Biochemist: We have a DUF4219 domain-containing protein from the fungus Ophiobolus disseminans, and an antibody Fv, VH plus VL, to improve against it. Residues are numbered sequentially along each chain.
Target: MASSSALDDQVVSRASVILENQSDWKLWYSMKKQFATVKGVWEYCDPSTTKQPPTVDDEPLDTDSEGKWRKWEIKTNAQRSTLKAIGEVNLEIMRTVARSKLHLIADLLWRC
Starting antibody, VH then VL: VH: DVQLQESGPGLVKPSQSLSLTCTVTGYSITDVIGFNWIRQFPGNKLEWMGYIYFEGNTNYNPSLKSRISITRDTSKNQFFLQLNSVTTEDTATYYCAIITFDGFYWGQGTLVTVSA VL: DIVLTQSPTIMSVSPGEKVTLTCSASSSVNSYGFYWYQQKPGSSPKVWIYSASELESGVPARFSGSGSGTSYSLTISSMEAEDAASYFCLQRSNWPMTFGGGTKLELK

Computed backbone of the complex, before any changes:
Amino acid sequence: MASSSALDDQVVSRASVILENQSDWKLWYSMKKQFATVKGVWEYCDPSTTKQPPTVDDEPLDTDSEGKWRKWEIKTNAQRSTLKAIGEVNLEIMRTVARSKLHLIADLLWRC
Amino acid sequence: DVQLQESGPGLVKPSQSLSLTCTVTGYSITDVIGFNWIRQFPGNKLEWMGYIYFEGNTNYNPSLKSRISITRDTSKNQFFLQLNSVTTEDTATYYCAIITFDGFYWGQGTLVTVSA
Amino acid sequence: DIVLTQSPTIMSVSPGEKVTLTCSASSSVNSYGFYWYQQKPGSSPKVWIYSASELESGVPARFSGSGSGTSYSLTISSMEAEDAASYFCLQRSNWPMTFGGGTKLELK
């Protein structure tokens, strides 16, 4: 069984990788694709697709049924969860790429 | 230094296919983030045609989708454009361009005239 | 598709004058994916300003970029002869990426 220290070192090393040069970018890309896939939002980040992020539906009227309000809440919560996950991927990208290099990868991953 | 050179026929007849090669020197195309074809019409308008990613996936301008194909040969360090069923409206200067972690690089451009 | 409209199409400017080139988008674009290109006759376009306001390496400090949403500009604080060129805006925040029609900047 690996020691807690060995696992911590491996985790810290992965979490602290900042993309600054050519030798790291394919590994970085693979890790970000995996991160977005685990979040269930790679389809919005994938540079080879045109899929748009979801939009939040308009609120029902005060006079609409309780059932219509409940369906709207369920759908809206799912849409907001998806938008939150997209934002988390975007923040992870911004956090892990040197500022001087962000513009070079915008086409590939900025769709999030 | 990184250089890109477009090559191919300068004259193509209507209804035929336009085929261009981009030869990259000074950089391995296996390390390129993305490969683009861009064209510039008479009158200076620029149009992005499409790209191919390092993984081999492609994405094409919808205006060209049924006519365009972008491919590569990593052993020759080249990537290619094929545009089918050309008309005189496809007369333009064609540029290849790559995105690398060191910057953007464009070729010199090659004029292709579509004429009977 | 996002339509980028540049005006004016041609601008003639005396040495030392301030120049402002504009680019309007048909709908909002992310400034991070907004670029200016410079092109001289016989040459390919070159990235001049990226992320709306960041100067590419080797670009003189007299150039600046600004804007967001649907309105962007490129400014030259004092026109030099070497600045005569065509300038194109590009957006690549919304697929497909699109160019503006360009402004030809001439020295008077």
């Amino acid at each position: 069984m690996a020691s807690s220290s060995a696992l911590d070192d491996q985790v810290v090393s992965r979490a602290s990788v900042i993309l600054e040069n050519q030798s790291d970018w394919k590994l970085w890309y693979s890790m970000k694709k995996q991160f977005a896939t685990v979040k269930g939002v790679w389809e919005y980040c994938d540079p080879s697709t045109t899929k748009q992020p979801p939009t939040v539906d308009d609120e029902p009227l005060d006079t609409d049924s309780e059932g219509k309000w409940r369906k709207w809440e369920i759908k809206t919560n799912a849409q907001r969860s998806t938008l939150k996950a997209i934002g988390e991927v975007n923040l992870e990208i911004m956090r892990t790429v040197a500022r001087s290099k962000l513009h070079l990868i915008a086409d590939l991953l900025w769709r999030c | 230094d990184v250089q890109l050179q477009e090559s191919g026929p300068g004259l193509v007849k209507p209804s035929q296919s336009l085929s261009l090669t981009c030869t990259v020197t000074g950089y391995s195309i296996t390390d390129v983030i993305g490969f683009n074809w861009i064209r510039q019409f008479p009158g200076n308008k620029l149009e992005w045609m499409g790209y191919i990613y390092f993984e081999g996936n492609t994405n094409y301008n919808p205006s060209l989708k049924s006519r365009i194909s972008i491919t590569r040969d990593t052993s020759k360090n080249q990537f290619f454009l094929q545009l089918n069923s050309v008309t005189t409206e496809d007369t333009a200067t064609y540029y290849c361009a790559i995105i690398t972690f060191d910057g953007f690089y464009w070729g010199q451009g090659t004029l292709v005239t579509v004429s009977a | 598709d996002i339509v980028l409209t540049q005006s004016p199409t041609i601008m003639s400017v005396s040495p030392g004058e301030k120049v402002t080139l504009t680019c309007s988008a048909s709908s909002s674009v992310n400034s991070y994916g907004f670029y200016w290109y410079q092109q001289k006759p016989g040459s390919s376009p070159k990235v001049w300003i990226y992320s709306a306001s960041e100067l590419e390496s080797g670009v003189p400090a007299r150039f600046s970029g600004s804007g967001s949403g649907t309105s962007y500009s490129l400014t030259i604080s004092s026109m030099e002869a070497e600045d005569a060129a065509s300038y194109f805006c590009l957006q690549r925040s919304n697929w497909p990426m699109t160019f503006g029609g360009g402004t030809k900047l001439e020295l008077k």
Where does the antibody sit?

Structural biologist: On two helical stretches of the target and the loops beside them. VH covers Gln22, Trp25, Lys26, Tyr29 and Lys33 on one, plus the Pro47 loop. VL covers His103, Asp107 and Trp110 on and just after the other. Structures and binding outcomes alike are computed here; nothing has been measured.

Biochemist: The first design pairs two VH substitutions, Y51F in CDR-H2 and F101L in CDR-H3. Tyr51 only grazes the target's Asp107, while Phe101 lies across Leu19 to Gln22, Trp25 and Lys101. Is predicted binding tightened or loosened?

Structural biologist: Tightened, by the look of it, so both join the baseline. Leu101 gives up Glu20 and Trp25 but reaches Leu104, and its backbone now H-bonds to Gln22 as well as Lys101. Phe51 has no steady contact. A compact nonpolar side chain may suit this patch better, though the pair was not separated.

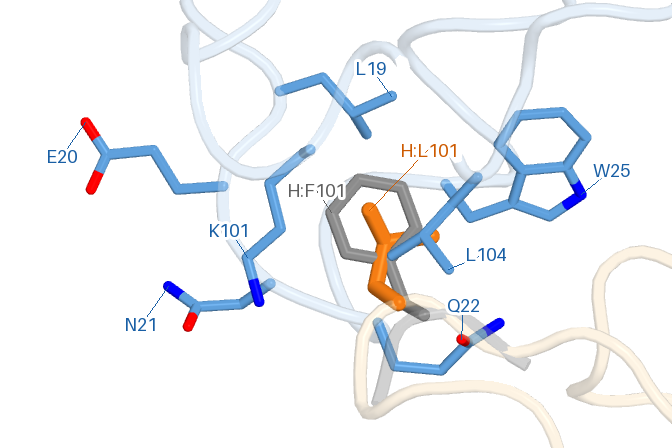
VH F101L near target residues Leu19, Gln22, Trp25, Lys101 and Leu104, with the old side chain in gray, the new one in orange and the target in blue. The close-ups each come from a single predicted structure, whose polar contacts are dashed; a bond that most other predictions lack is treated as absent in the text.

Biochemist: Next is VH Y27R in CDR-H1, where Tyr27 packs against the target's Gln22. Could it weaken the predicted interaction?

Structural biologist: Unlikely; it should strengthen it, and Arg27 enters the baseline. Yet Arg27 merely skims Gln22. Nearby, VH Val32 gains a backbone H-bond to Gln22, while VH Asp31 loses its salt bridge with Lys26. These contacts don't really explain the gain.

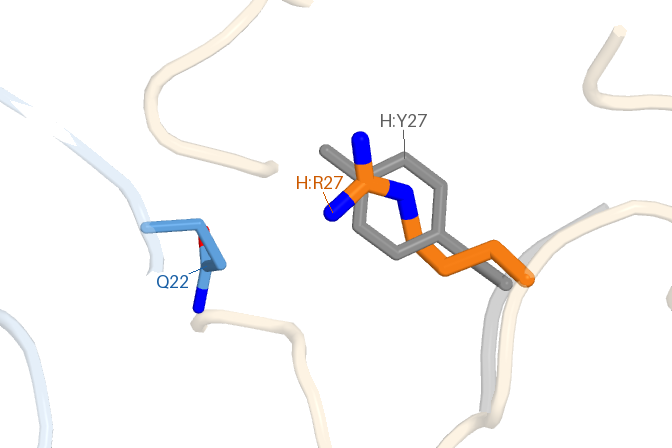
VH Y27R beside target residue Gln22.

Biochemist: Now VL Y50L, at a framework position whose tyrosine packs on the target's His103. How would predicted binding shift?

Structural biologist: It would likely weaken, so Tyr50 stays. Leu50 still covers His103, but VL Tyr35 loses its H-bond to that histidine. Swapping an aromatic, partly polar side chain for a purely aliphatic one may be less favorable here.

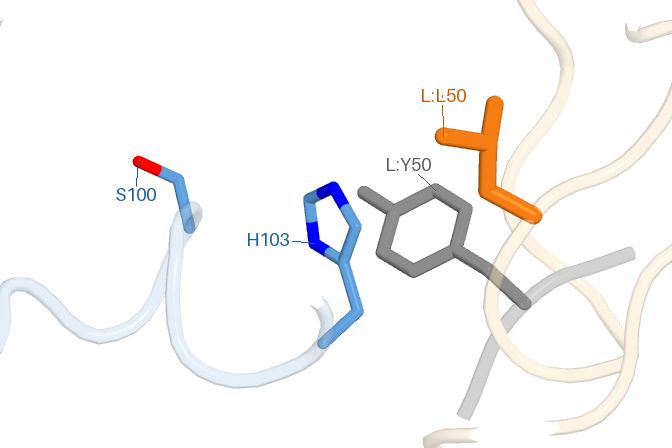
VL Y50L near target residues Ser100 and His103.

Biochemist: The following design combines VH E55K, VH F104E and VL N30S. Glu55 rests on the target's Tyr29, close to Lys33; Phe104 packs on Leu104; Asn30 has no steady contact. Does the set hurt or help predicted binding?

Structural biologist: Hurts, and severely; the baseline is unchanged. The model cannot place this antibody with confidence, so there are no new contacts to interpret. Lys55 would bring positive charge towards Lys33, and Glu104 would put charge against a leucine. Either could contribute, but the blame can't be divided.

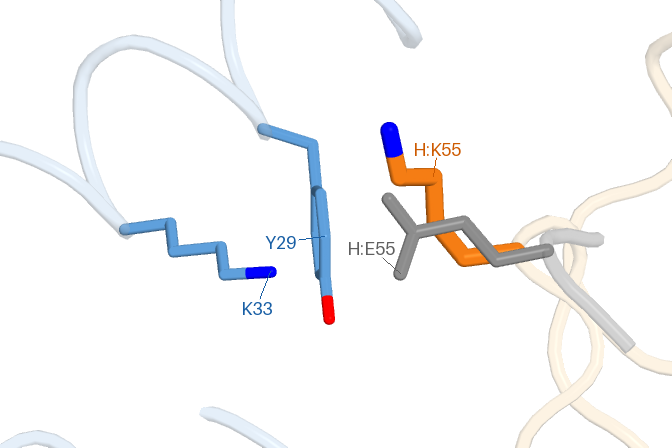
VH E55K laid onto the earlier design's pose, near target residues Tyr29 and Lys33.

Biochemist: Consider V32A and Y53F together, both in VH. Val32 makes a backbone H-bond to the target's Gln22, and Tyr53 packs on Pro47. Does the pair raise predicted binding?

Structural biologist: It doesn't; binding is about flat, and the baseline stands. Phe53 spreads over Trp25, Tyr29, Pro47 and Leu108, but Ala32 just brushes Gln22 and Trp25, and VH Ile99 and Phe104 lose their packing on Leu104. Gains and losses may offset each other.

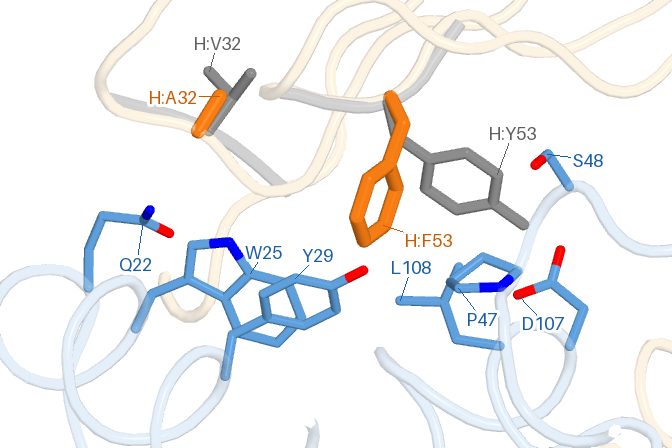
VH Y53F and V32A near target residues Gln22, Trp25, Tyr29, Pro47 and Leu108.

Biochemist: In CDR-L2, VL S51D replaces a serine that grazes the target's His103. Tighter or looser, by prediction?

Structural biologist: Looser, by the look of it, so Ser51 remains. Asp51 packs on His103, but Tyr35 loses its H-bond there and VL Arg92 loses its salt bridge with the target's Asp107. An added acid may disturb the charge balance around that pair.

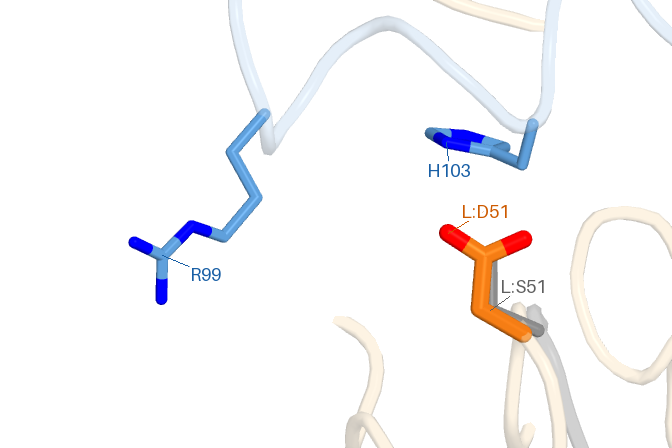
VL S51D near target residues Arg99 and His103.

Biochemist: Then VH L101H with VL N30Q. Leu101 packs on the target's Leu19, Asn21, Gln22, Trp25 and Lys101; Asn30 again touches nothing steadily. Could this weaken the predicted interaction?

Structural biologist: Yes, it likely weakens it a great deal, and the baseline is kept. No reliable placement emerges, so new contacts can't be described. Histidine is more polar than leucine and may fit this largely packed site poorly, though N30Q came along too.

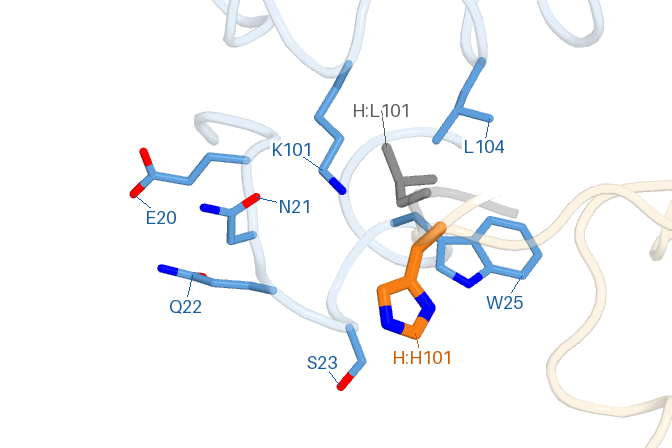
VH L101H near target residues Asn21, Gln22, Trp25, Lys101 and Leu104.

Biochemist: Back to VL position 50, this time Y50I. Tyr50 still packs on the target's His103. How would predicted binding shift?

Structural biologist: It would probably not shift, and Tyr50 is retained. Ile50 also packs on His103, and Tyr35 keeps its H-bond there, unlike in the leucine version. That may be why isoleucine is tolerated better, even though Val32's backbone H-bond to Gln22 disappears.

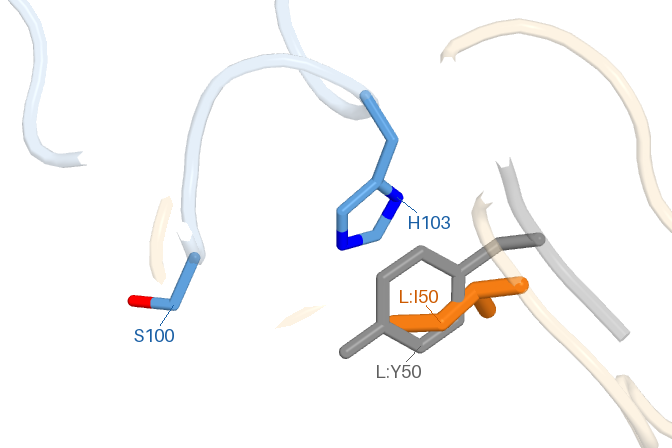
VL Y50I near target residues Ser100 and His103.

Biochemist: VL W95G strips a large side chain from CDR-L3, one that packs on the target's Thr50 and Arg111. Does it hurt or help, as predicted?

Structural biologist: Neither, so Trp95 stays in the baseline. Gly95 has no steady contact, while VH Tyr53 picks up Trp25 and Tyr29. The tryptophan's packing at this edge probably contributes little.

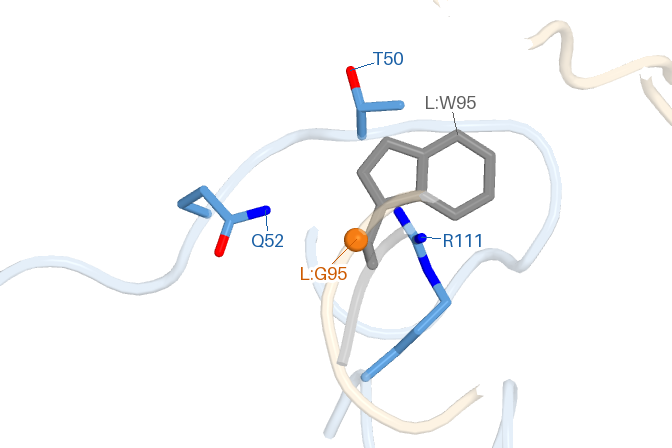
VL W95G near target residues Thr50, Gln52 and Arg111.

Biochemist: Another design joins VH L101F, restoring the original phenylalanine, with VL S93Y. Leu101 has the packing and backbone H-bonds already described; Ser93 skims the target's Trp110. Does this raise predicted binding?

Structural biologist: It doesn't; it lowers it sharply, and the baseline holds. Phe101 actually touches more, adding Glu20 and Leu104, while Tyr93 finds no steady contact. Tyr35's H-bond to His103 is lost, but the contacts don't account for so large a drop, nor show which substitution matters more.

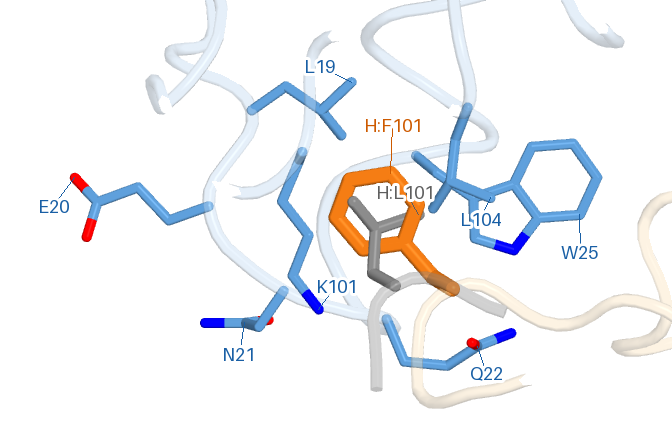
VH L101F near target residues Leu19, Gln22, Trp25, Lys101 and Leu104.

Biochemist: VL Y35T tests CDR-L1 directly. Tyr35 packs on the target's His103 and H-bonds to both its side chain and its backbone. Is predicted binding tightened or loosened?

Structural biologist: Loosened, by the look of it; Tyr35 stays. Thr35 makes no steady contact with the target. VH Tyr53 gains Trp25 and Tyr29, but apparently that doesn't compensate. Threonine is probably too small to replace tyrosine's combined packing and H-bonding.

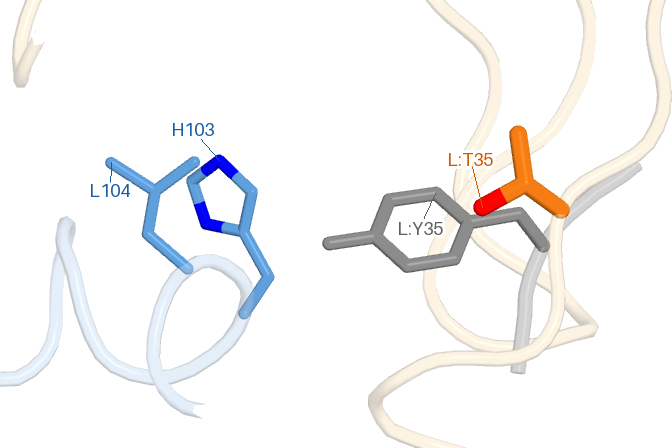
VL Y35T near target residues His103 and Leu104.

Biochemist: Close by is VL G33A, where Gly33 grazes the target's Ala106. Could that substitution weaken the predicted interaction?

Structural biologist: Unlikely; it should strengthen it, and Ala33 enters the baseline. Ala33 touches His103 and Ala106 only lightly. Across the interface, VH Trp48 now packs on Trp110, and VH Phe51 on Pro47 and Trp110. A little extra nonpolar surface may help, along with that wider resettling.

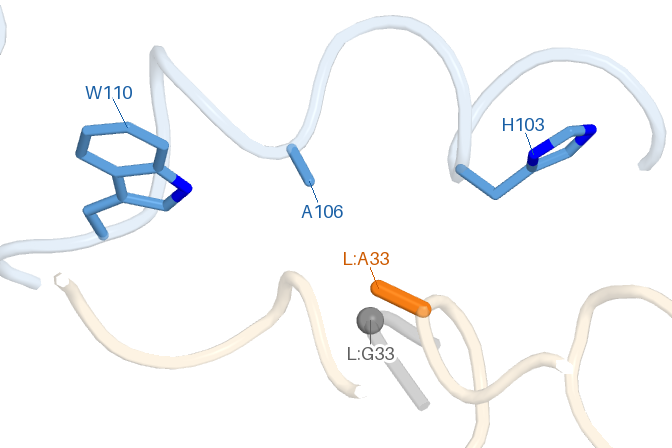
VL G33A near target residues His103, Ala106 and Trp110.

Biochemist: VH I33S sits in CDR-H1, where Ile33 packs on the target's Trp25 and Leu104. How would predicted binding shift?

Structural biologist: It would likely weaken, by a large margin, so Ile33 remains. Ser33 gains an H-bond to Gln22 and still meets Trp25, but leaves Leu104. A small polar side chain probably can't replace the isoleucine's nonpolar packing.

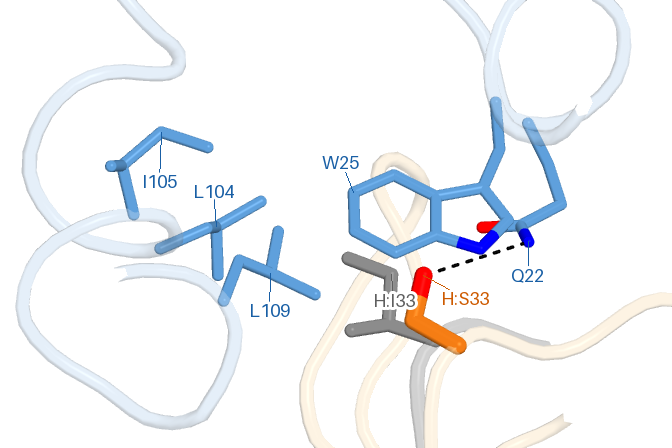
VH I33S near target residues Gln22, Trp25, Leu104, Ile105 and Leu109.

Biochemist: VH N59S is in CDR-H2. Asn59 H-bonds to the backbone of the target's Pro47 and Thr49 and packs on Ser48. Hurt or help, by prediction?

Structural biologist: Neither; the baseline keeps Asn59. Ser59 only skims Pro47 and Ser48, so the asparagine's H-bonds seem to be worth little overall.

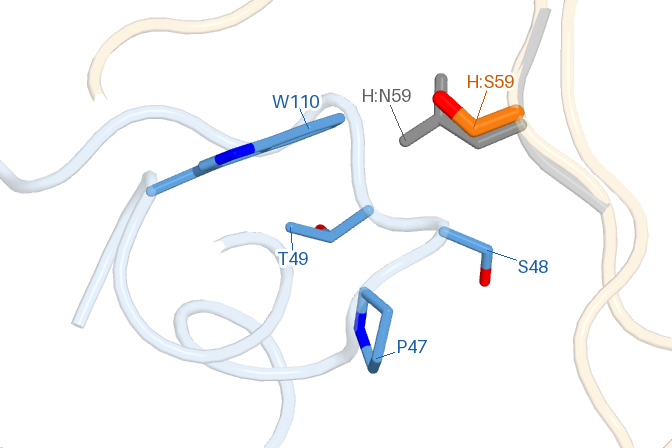
VH N59S near target residues Pro47, Ser48, Thr49 and Trp110.

Biochemist: Three substitutions come next: VH N57Y, VL R92H and VL W95E. Asn57 H-bonds to the target's Asp46 and Ser48. Arg92 pairs with Asp107 and H-bonds to the backbone of His103. Trp95 packs on Thr50, Trp110 and Arg111. Do they raise predicted binding?

Structural biologist: They don't; they lower it greatly, and none is carried forward. Tyr57 keeps only Ser48, His92 packs on Ala106 and Leu108, and Glu95 moves to Leu108. Losing Arg92's salt bridge is a plausible part of the cost, but the three can't be told apart.

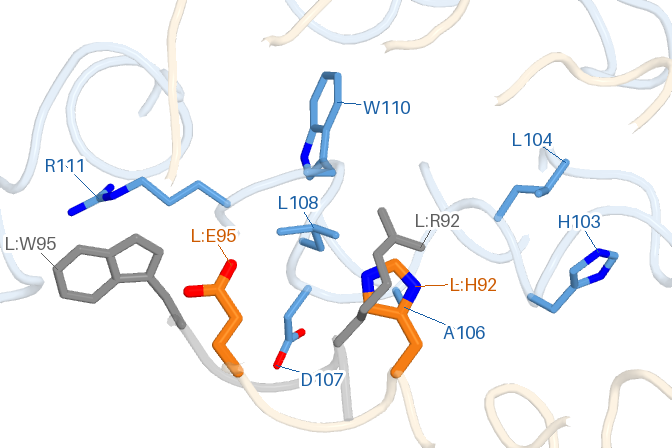
VL R92H and W95E near target residues His103, Ala106, Asp107, Leu108, Trp110 and Arg111.

Biochemist: VH F54Y adds just a hydroxyl to a phenylalanine that packs on the target's Trp25, Lys26 and Tyr29. Tighter or looser, as modelled?

Structural biologist: Looser, by the look of it, so Phe54 stays. Tyr54 packs on the same three residues, so the contact list barely explains the drop. The extra polar group may be unwelcome in that packed spot.

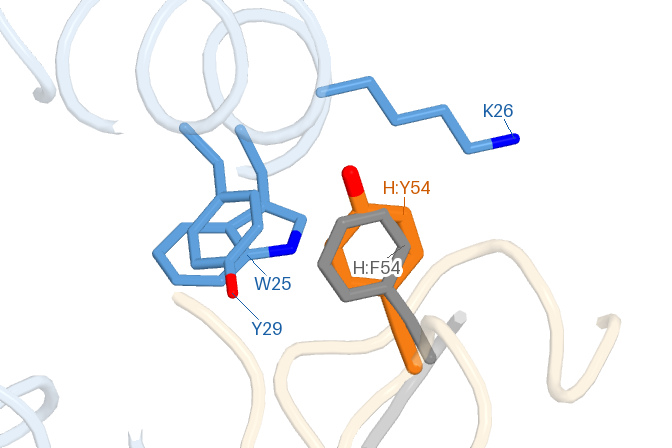
VH F54Y near target residues Trp25, Lys26 and Tyr29.

Biochemist: Now G34F, Y53F and N59S together, all in VH. Gly34 has no steady contact. Tyr53 packs on the target's Trp25, Tyr29, Pro47 and Asp107, with an H-bond to Asp107. Asn59 has its H-bonds to the Pro47 loop. Could this set weaken the predicted interaction?

Structural biologist: Unlikely; it should strengthen it, and all three join the baseline. Phe34 packs on Pro47 and Asp107, Phe53 keeps Trp25, Tyr29 and Pro47, and Ser59 makes only light contact. VH Glu55 also gains an H-bond to Tyr29. Added aromatic surface may be the reason. N59S was neutral alone, but G34F and Y53F aren't separated.

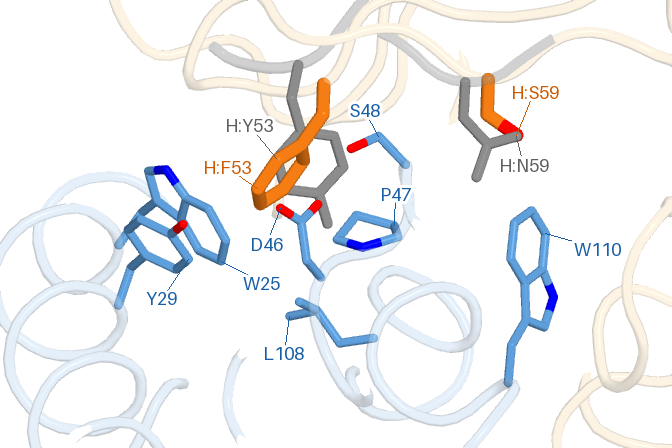
VH Y53F and N59S near target residues Trp25, Tyr29, Asp46, Pro47, Ser48 and Trp110.

Biochemist: So where does the baseline end up?

Structural biologist: This is the best design overall, predicted to bind far better than the start. It carries Y27R, G34F, Y51F, Y53F, N59S and F101L in VH, and G33A in VL.
Final antibody, VH then VL: VH: DVQLQESGPGLVKPSQSLSLTCTVTGRSITDVIFFNWIRQFPGNKLEWMGFIFFEGNTSYNPSLKSRISITRDTSKNQFFLQLNSVTTEDTATYYCAIITLDGFYWGQGTLVTVSA VL: DIVLTQSPTIMSVSPGEKVTLTCSASSSVNSYAFYWYQQKPGSSPKVWIYSASELESGVPARFSGSGSGTSYSLTISSMEAEDAASYFCLQRSNWPMTFGGGTKLELK

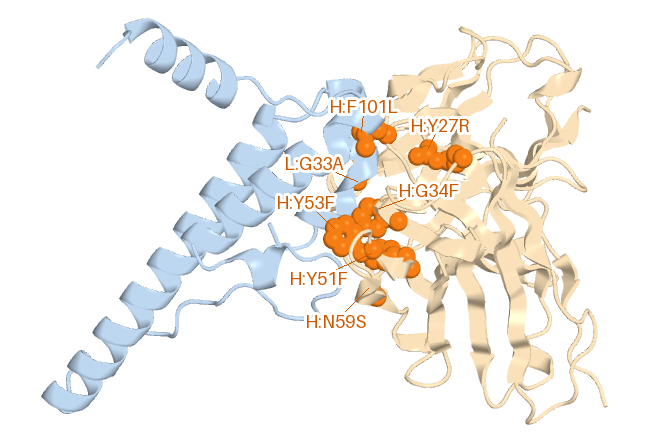
The whole final complex, with the target in pale blue, the binder in pale orange and the side chains that differ from the start as orange spheres.

Biochemist: What does this target want from a binder?

Structural biologist: The predictions favor a nonpolar VH surface over Trp25, Tyr29 and Pro47. Ile33 and Phe54 matter most clearly, since serine at 33 and even tyrosine at 54 are each predicted to cost binding. Phenylalanine at 53 looks acceptable, and it appears with Phe34 in the best design. At VH 101, leucine is favored over phenylalanine and histidine, though every test there had a companion substitution.

Biochemist: And the polar contacts?

Structural biologist: Keep VL Tyr35 on His103; threonine there is predicted to weaken binding. Keeping VH Glu55 opposite Lys33 and VL Arg92 opposite Asp107 makes sense on charge, but both were replaced only in mixed sets. Avoid an acid at VL 51. VL 50 seems to accept isoleucine better than leucine, and VH 59 accepts serine. Glycine is tolerated at VL 95, so that tryptophan looks dispensable, while glutamate there was tried only within a failing set. Finally, count contacts with caution: Phe101 touched more of the target than Leu101, yet its design was predicted to bind much less well.